# Side-chain swaps in a minibinder against a putative pterin-4-alpha-carbinolamine dehydratase

The target was a putative pterin-4-alpha-carbinolamine dehydratase from Gammaproteobacteria.

Target sequence: MAKNVPLLDAGELEARLAELNAEALENWTIVDDRLHRRYKFDDFGPAFGFMTQAALVCETMSHHPKWTNVWNVVEIDLLTHRAQGITSLDFELATAMERIARQYLG

Starting minibinder sequence: SEEEELEEKYLSKSNVKRQAKAVKEMINSGLIDAKLVKSVAKYNYEQAKAQPEDPEPRVQAEFMKKLMKEVFGNQ

The predicted pose of the binder on its target:
Amino acid sequence: MAKNVPLLDAGELEARLAELNAEALENWTIVDDRLHRRYKFDDFGPAFGFMTQAALVCETMSHHPKWTNVWNVVEIDLLTHRAQGITSLDFELATAMERIARQYLG
Amino acid sequence: SEEEELEEKYLSKSNVKRQAKAVKEMINSGLIDAKLVKSVAKYNYEQAKAQPEDPEPRVQAEFMKKLMKEVFGNQ
């Protein structure tokens, strides 16, 4: 059962994005009202490893991204469907993804 | 052609074995879980099959089949 969380207002969104991006190697952005990130790994193996570790977090949170993988590239778009927008759950998952990605980037 | 170049690059036995070795090493070290590997591979394969007539998704879907056979086919 996924959590019911409220939409972030513009000030909250800006503050959380700044916090996330202070840790990220490349900035997360807002694209089409979704929290967006593109990871480029050195090879398929690392990209797949990242996705597999991140999938565990997604299962634990019951919160899943829209993501695509083309070889060494993973593109991620986060949205809380039931809230019809970006919530703290999206930032929680993005933060976890950045921590995981550090193990593979680089 | 574009598809032929992708097939030559990614579907070779040497590349499939190299990528499978990387995945196996991550499983054996405990970095990733074999059950989740299978789940993510299935998702990746189905996503690739659902794409338009771009050769890249078709080649990647075939690659994923070969990869999973190499990773788990010896167990």
């Amino acid at each position: 059962m996924a959590k019911n969380v409220p939409l972030l207002d513009a000030g909250e969104l800006e503050a959380r994005l700044a916090e996330l991006n202070a840790e990220a190697l490349e900035n997360w952005t807002i694209v089409d009202d979704r929290l967006h990130r593109r990871y480029k790994f050195d090879d398929f193996g690392p990209a797949f490893g990242f996705m597999t570790q991140a999938a565990l977090v997604c299962e634990t949170m019951s919160h899943h991204p829209k993501w695509t993988n083309v070889w060494n590239v993973v593109e991620i778009d986060l949205l809380t469907h039931r809230a019809q927008g970006i919530t703290s759950l999206d930032f929680e998952l993005a933060t976890a993804m950045e921590r995981i990605a550090r193990q593979y980037l680089g | 052609s574009e598809e032929e170049e992708l097939e030559e690059k990614y579907l070779s036995k040497s590349n499939v074995k190299r990528q499978a070795k990387a995945v196996k090493e991550m499983i054996n070290s405990g970095l990733i879980d074999a059950k989740l590997v299978k789940s993510v591979a299935k998702y990746n394969y189905e996503q690739a099959k659902a794409q338009p007539e771009d050769p890249e998704p078709r080649v990647q879907a075939e690659f994923m089949k070969k990869l999973m056979k190499e990773v788990f086919g010896n167990q």

Every structure and effect on binding here was computed, so each is a presumably sensible estimate rather than a measurement.

1. The starting design served as the first template, meaning the best design so far, from which a variant was made and against which it was judged. L36V and Y43A shortened binder Leu36, which touched target Leu56, and binder Tyr43, which lay against target Trp67 and hydrogen-bonded to its backbone. Predicted binding was greatly reduced, and neither swap was kept. The variant could not be placed reliably on the target, perhaps because the shorter side chains fell out of reach.

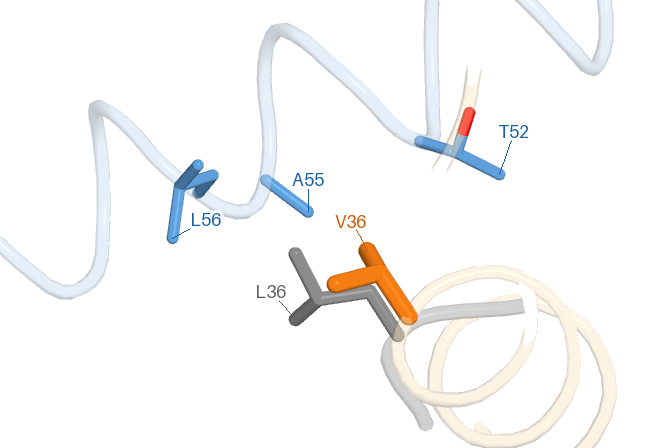
L36V is shown near target Thr52, Ala55 and Leu56, with the old side chain gray, the new one orange and target residues blue. Throughout, dashed lines are the polar contacts of just the one model drawn; some don't hold up in repeat predictions, and the text doesn't count them.

2. M64Q and M68S replaced binder Met64, which rested against target Phe44 and Phe48, and binder Met68, which only grazed Phe48. The variant was predicted to bind worse and was dropped. Its contacts were uncertain, but polar side chains plausibly made poorer neighbors for these aromatic rings.

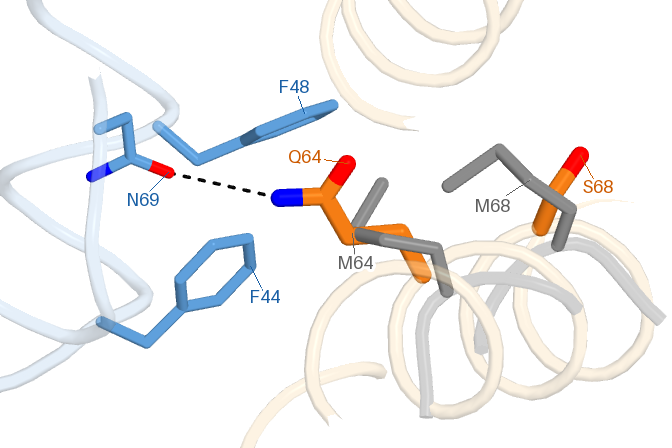
M64Q and M68S are shown with target Phe44, Phe48 and Asn69.

3. A41M enlarged an alanine in binder helix 3 that touched target Phe48. The swap was predicted to be harmful and was not kept. Methionine still met the ring, but binder Leu31 lost its backbone hydrogen bond to target Gln53 and its contact with target Tyr104, while binder Val40 lost target Thr52. The added bulk may have wedged the surfaces apart.

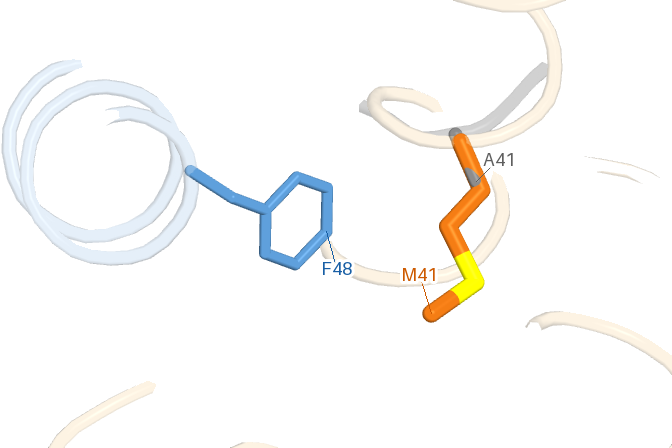
A41M is shown beside target Phe48.

4. Q19R replaced a glutamine in binder helix 2 that hydrogen-bonded to target Asp43 and the backbone of target Gly45. The variant was expected to be a much weaker binder, so the template stood. No dependable complex emerged. Although arginine can pair with aspartate, it may have been too long to reproduce glutamine's bonds.

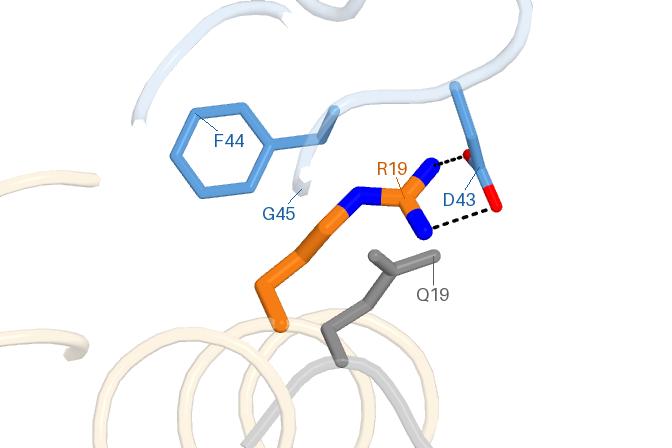
Q19R is shown with target Asp43, Phe44 and Gly45.

5. V40K and Y43I altered binder helix 3, where Val40 nestled among target Phe48, Met51 and Thr52, and binder Tyr43 met target Trp67. Predicted binding was reduced, and the pair was discarded. The new contacts were unclear. Burying a charge or losing the tyrosine's hydrogen bond could have contributed.

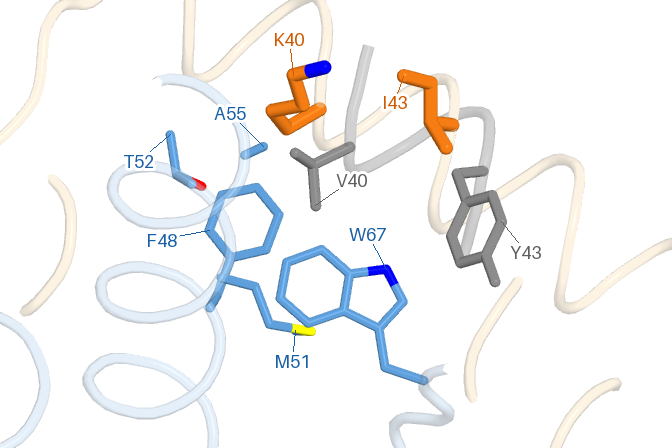
V40K and Y43I are shown with target Phe48, Met51, Thr52, Ala55 and Trp67.

6. V59D put an acid in binder helix 4, where valine had leaned on target Trp71. This was predicted to be strongly deleterious, and valine stayed. The binding arrangement was uncertain, but a carboxylate against the indole ring would probably shed water with little compensation.

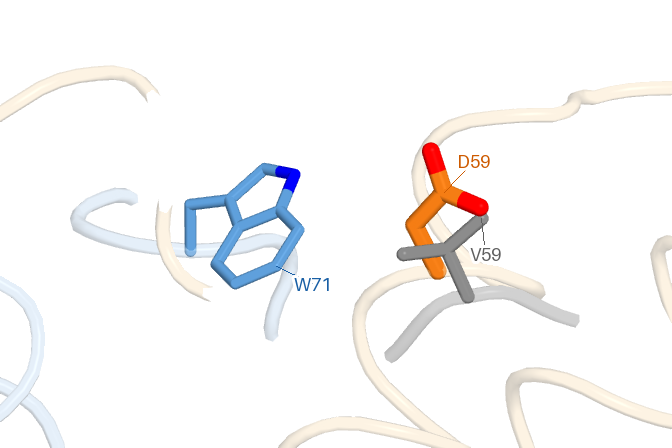
V59D is shown beside target Trp71.

7. Q60Y replaced binder Gln60, which hydrogen-bonded to target Asn69 and to the backbones of Asn69 and Trp71, besides resting against that tryptophan. The variant was predicted to bind far worse and was set aside. It had no trustworthy placement. A likely reason is that tyrosine could not mimic the amide's compact pairing of donor and acceptor.

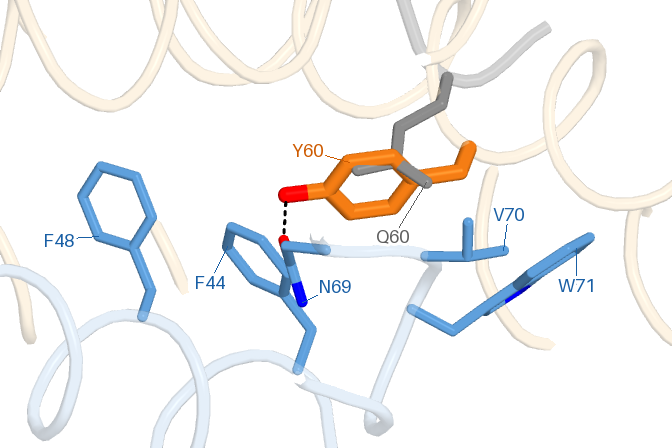
Q60Y is shown with target Phe44, Phe48, Asn69, Val70 and Trp71.

8. L31Y and Q60R came together. Leu31, in a binder loop, touched target Gln53 and Tyr104 and bonded to Gln53 through its backbone, while binder Gln60 held target Asn69 and Trp71. Predicted binding was sharply reduced, leaving the template as it was. Either larger residue might have fitted badly, but no reliable structure distinguished their effects.

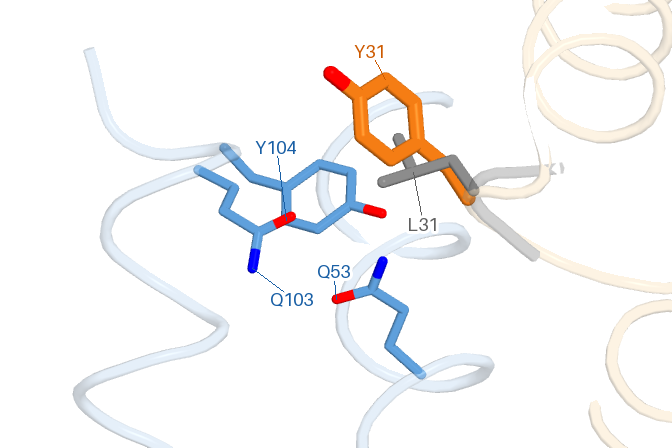
L31Y, overlaid on the template's pose, is shown with target Gln53, Gln103 and Tyr104.

9. I32F and E56R changed binder loop residue Ile32, which sat against target Gly49 and Thr52, and binder Glu56, which touched target Val70 and Trp71 and hydrogen-bonded to the latter. The pair was predicted to be very harmful and was dropped. Its contacts could not be established. Crowding by the new ring and loss of the glutamate's bond were both possible causes.

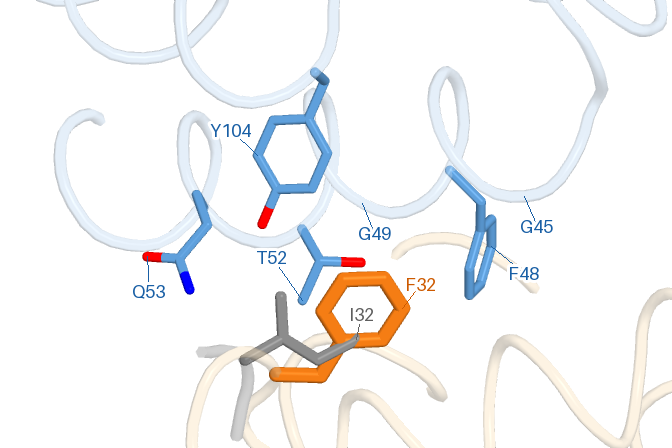
I32F is shown with target Gly45, Phe48, Gly49, Thr52, Gln53 and Tyr104.

10. L31F changed only the binder leucine lying against target Gln53 and Tyr104. The result was expected to be a far weaker binder, so leucine remained. Although the complex was poorly defined, the outcome suggested that a rigid ring did not fit here, however hydrophobic it was.

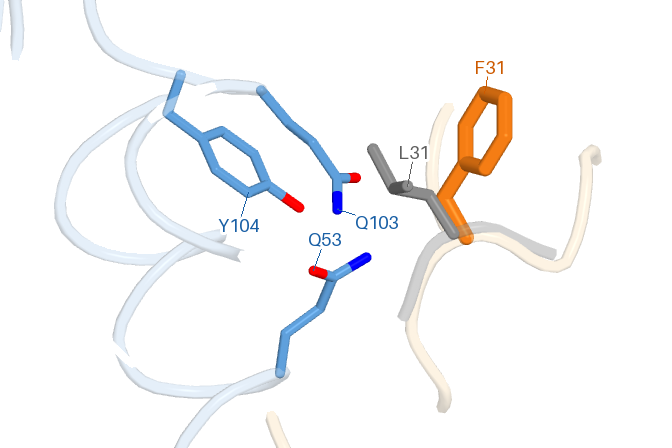
L31F, overlaid on the template's pose, is shown with target Gln53, Gln103 and Tyr104.

11. Y10I replaced the tyrosine in binder helix 1 that contacted target Trp71. The variant was predicted to bind worse and was not retained. Its position on the target was doubtful, but isoleucine may have covered the indole less well than a broad ring did.

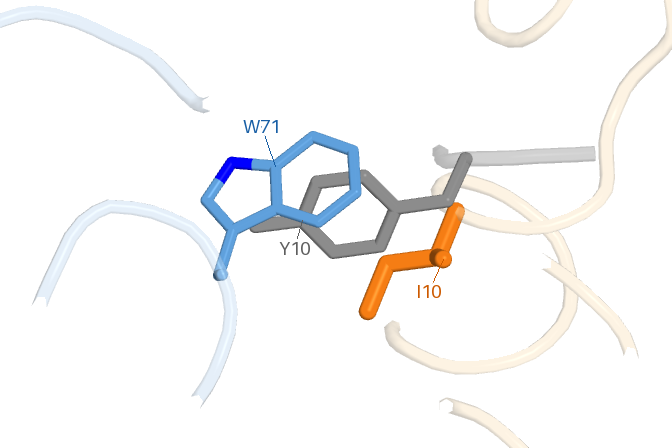
Y10I is shown beside target Trp71.

12. Y10Q and F63H changed two binder aromatics that touched target Trp71, with Phe63 also meeting target Phe44. Together they were predicted to be highly deleterious, and neither was kept. No clear binding mode emerged. The more polar replacements probably eroded the hydrophobic surroundings of the tryptophan.

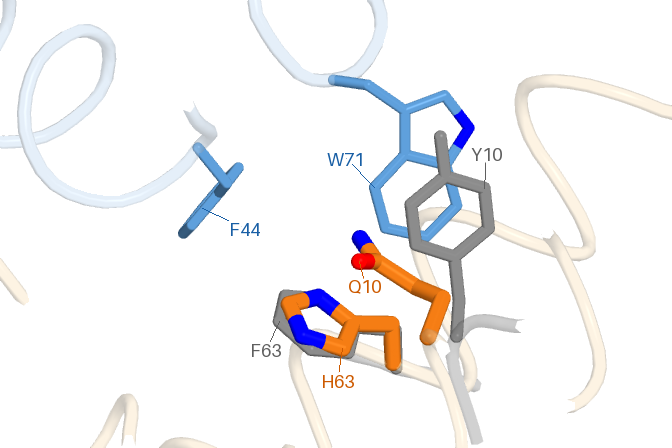
Y10Q and F63H, overlaid on the template's pose, are shown with target Phe44 and Trp71.

13. Q19G and Q60A removed two binder amides, the first bonded to target Asp43 and Gly45, the second to target Asn69 and Trp71. Predicted binding was greatly reduced, and both glutamines stayed. The complex was uncertain. Losing side-chain hydrogen bonds was a likely cost, and glycine may also have loosened helix 2.

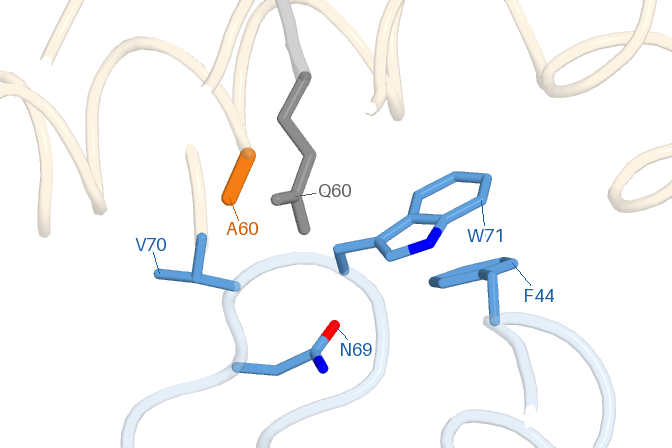
Q60A is shown with target Phe44, Asn69, Val70 and Trp71.

14. V40K, this time alone, replaced the binder valine among target Phe48, Met51 and Thr52. The variant was predicted to bind much worse and was discarded. It could not be positioned with confidence, though a charge would plausibly suit this mostly nonpolar patch poorly. The contacts did not explain why the loss was milder alongside Y43I in variant 5.

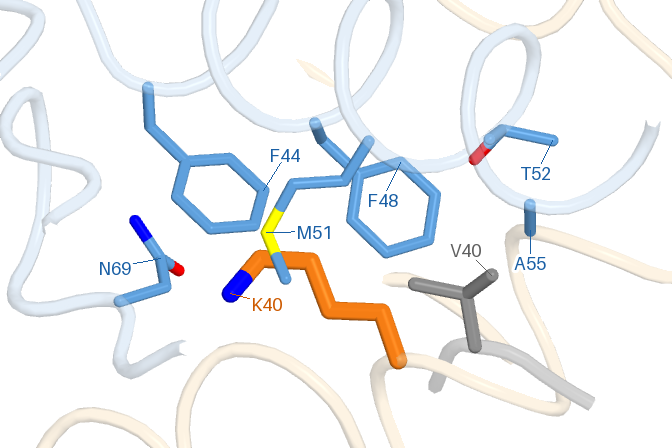
V40K, overlaid on the template's pose, is shown with target Phe44, Phe48, Met51, Thr52, Ala55 and Asn69.

15. Q60M exchanged the binder glutamine bonded to target Asn69 and Trp71 for a nonpolar residue of similar length. The swap was predicted to be very harmful, so the template held. New contacts were unresolved, but with size roughly preserved, the result pointed to the amide's hydrogen bonds as the important feature.

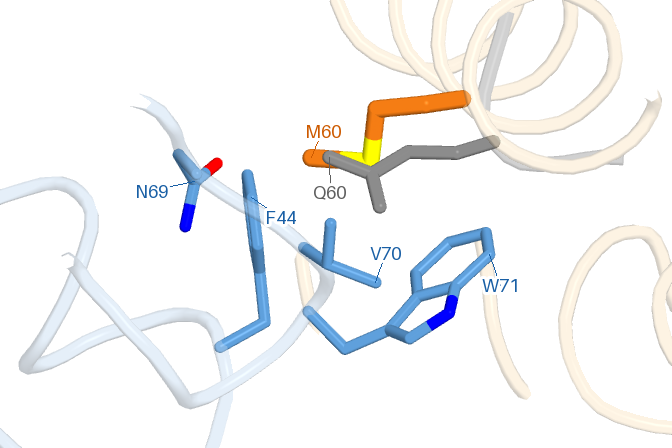
Q60M is shown with target Phe44, Asn69, Val70 and Trp71.

16. A22E and V23L altered binder helix 2, where Ala22 had no consistent partner on the target and Val23 touched target Phe48. Predicted binding was greatly improved, and this variant became the template. Binder Leu23 kept the Phe48 contact, while binder Glu22 sat near the similarly charged target Asp43. Binder Met26 and Ile32 lost contact with target Gly49, as did binder Val40 with target Thr52. Leucine may have fitted the ring better, and it favors helices more than valine does, but neither swap was tested alone.

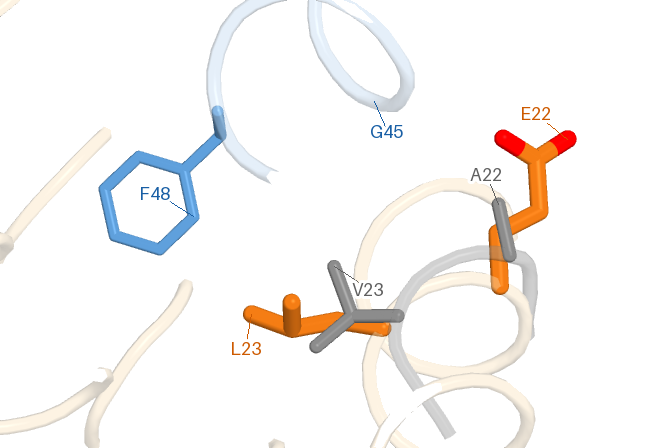
V23L and A22E are shown with target Gly45 and Phe48.

17. A41L and F63R changed binder Ala41, next to target Phe48, and binder Phe63, against target Phe44 and Trp71. The variant was expected to be a much weaker binder than the new template and was dropped. Its placement was unreliable. Leucine may have crowded Phe48, as suspected for methionine earlier, or arginine may have disrupted the aromatic cluster.

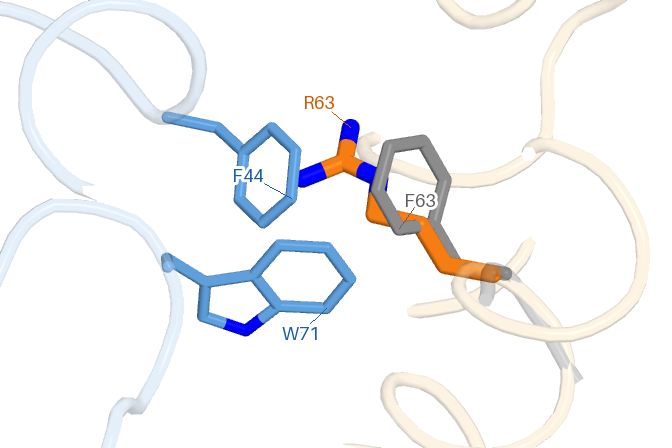
F63R, overlaid on the template's pose, is shown with target Phe44 and Trp71.

18. V37A trimmed a valine in binder helix 3 that touched target Phe48. The swap was predicted to be strongly beneficial and was carried forward. Alanine still reached Phe48, binder Ile32 now met that ring too, and binder Asn44 gained contact with target Met51. Binder Gln19 lost its bond to the target Gly45 backbone, and binder Met64 lost Phe48. The smaller side chain may have let its neighbors settle more snugly around the ring.

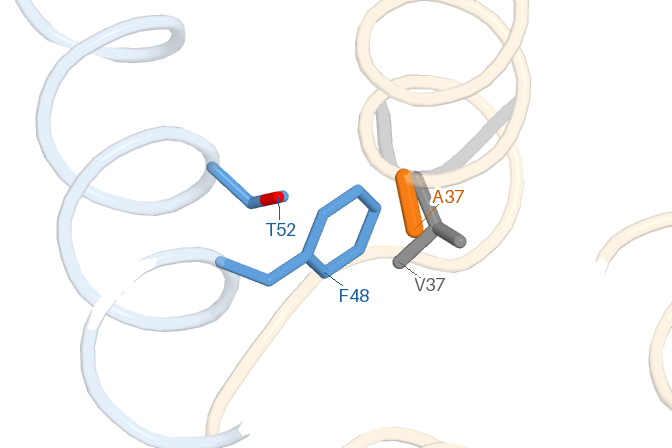
V37A is shown with target Phe48 and Thr52.

The best design overall was variant 18, which carried A22E, V23L and V37A and was predicted to bind far better than the start.

Final sequence: SEEEELEEKYLSKSNVKRQAKELKEMINSGLIDAKLAKSVAKYNYEQAKAQPEDPEPRVQAEFMKKLMKEVFGNQ

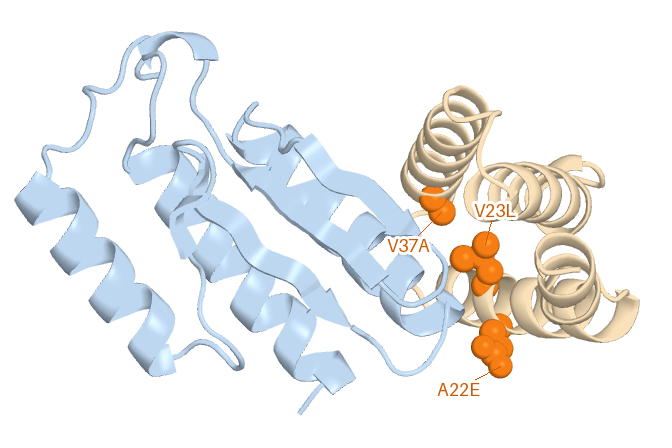
The whole final complex is shown with the target pale blue, the binder pale orange and the A22E, V23L and V37A side chains as orange spheres.

Around target Phe48, the predictions favored nonpolar binder side chains of carefully matched size: alanine at 37 and 41, Ile32, Val40, and Leu23, which arrived together with Glu22. Nearby, binder Leu31 suited the site at target Gln53 better than phenylalanine did. Target Trp71 and Phe44 were best served by aromatic and aliphatic cover from binder Tyr10, Val59, Phe63, Met64 and Leu67.

The favored design also kept well-placed polar groups. Binder Gln60 bonded to the target Trp71 backbone and binder Gln19 to target Asp43, which also formed a salt bridge with binder Arg18. Binder Tyr43 and Gln47 bonded to the target Trp67 backbone, binder Asn44 to target Asn69, and binder Glu56 to target Trp71, though none of these four was swapped alone.

The predictions argued against charge at binder positions 40 and 59, bulk at 41, a ring at 31, loss of the ring at 10, and the replacements tried for Gln19 and Gln60. Polar residues at 63 and 64 also looked unfavorable, but that evidence came only from paired swaps.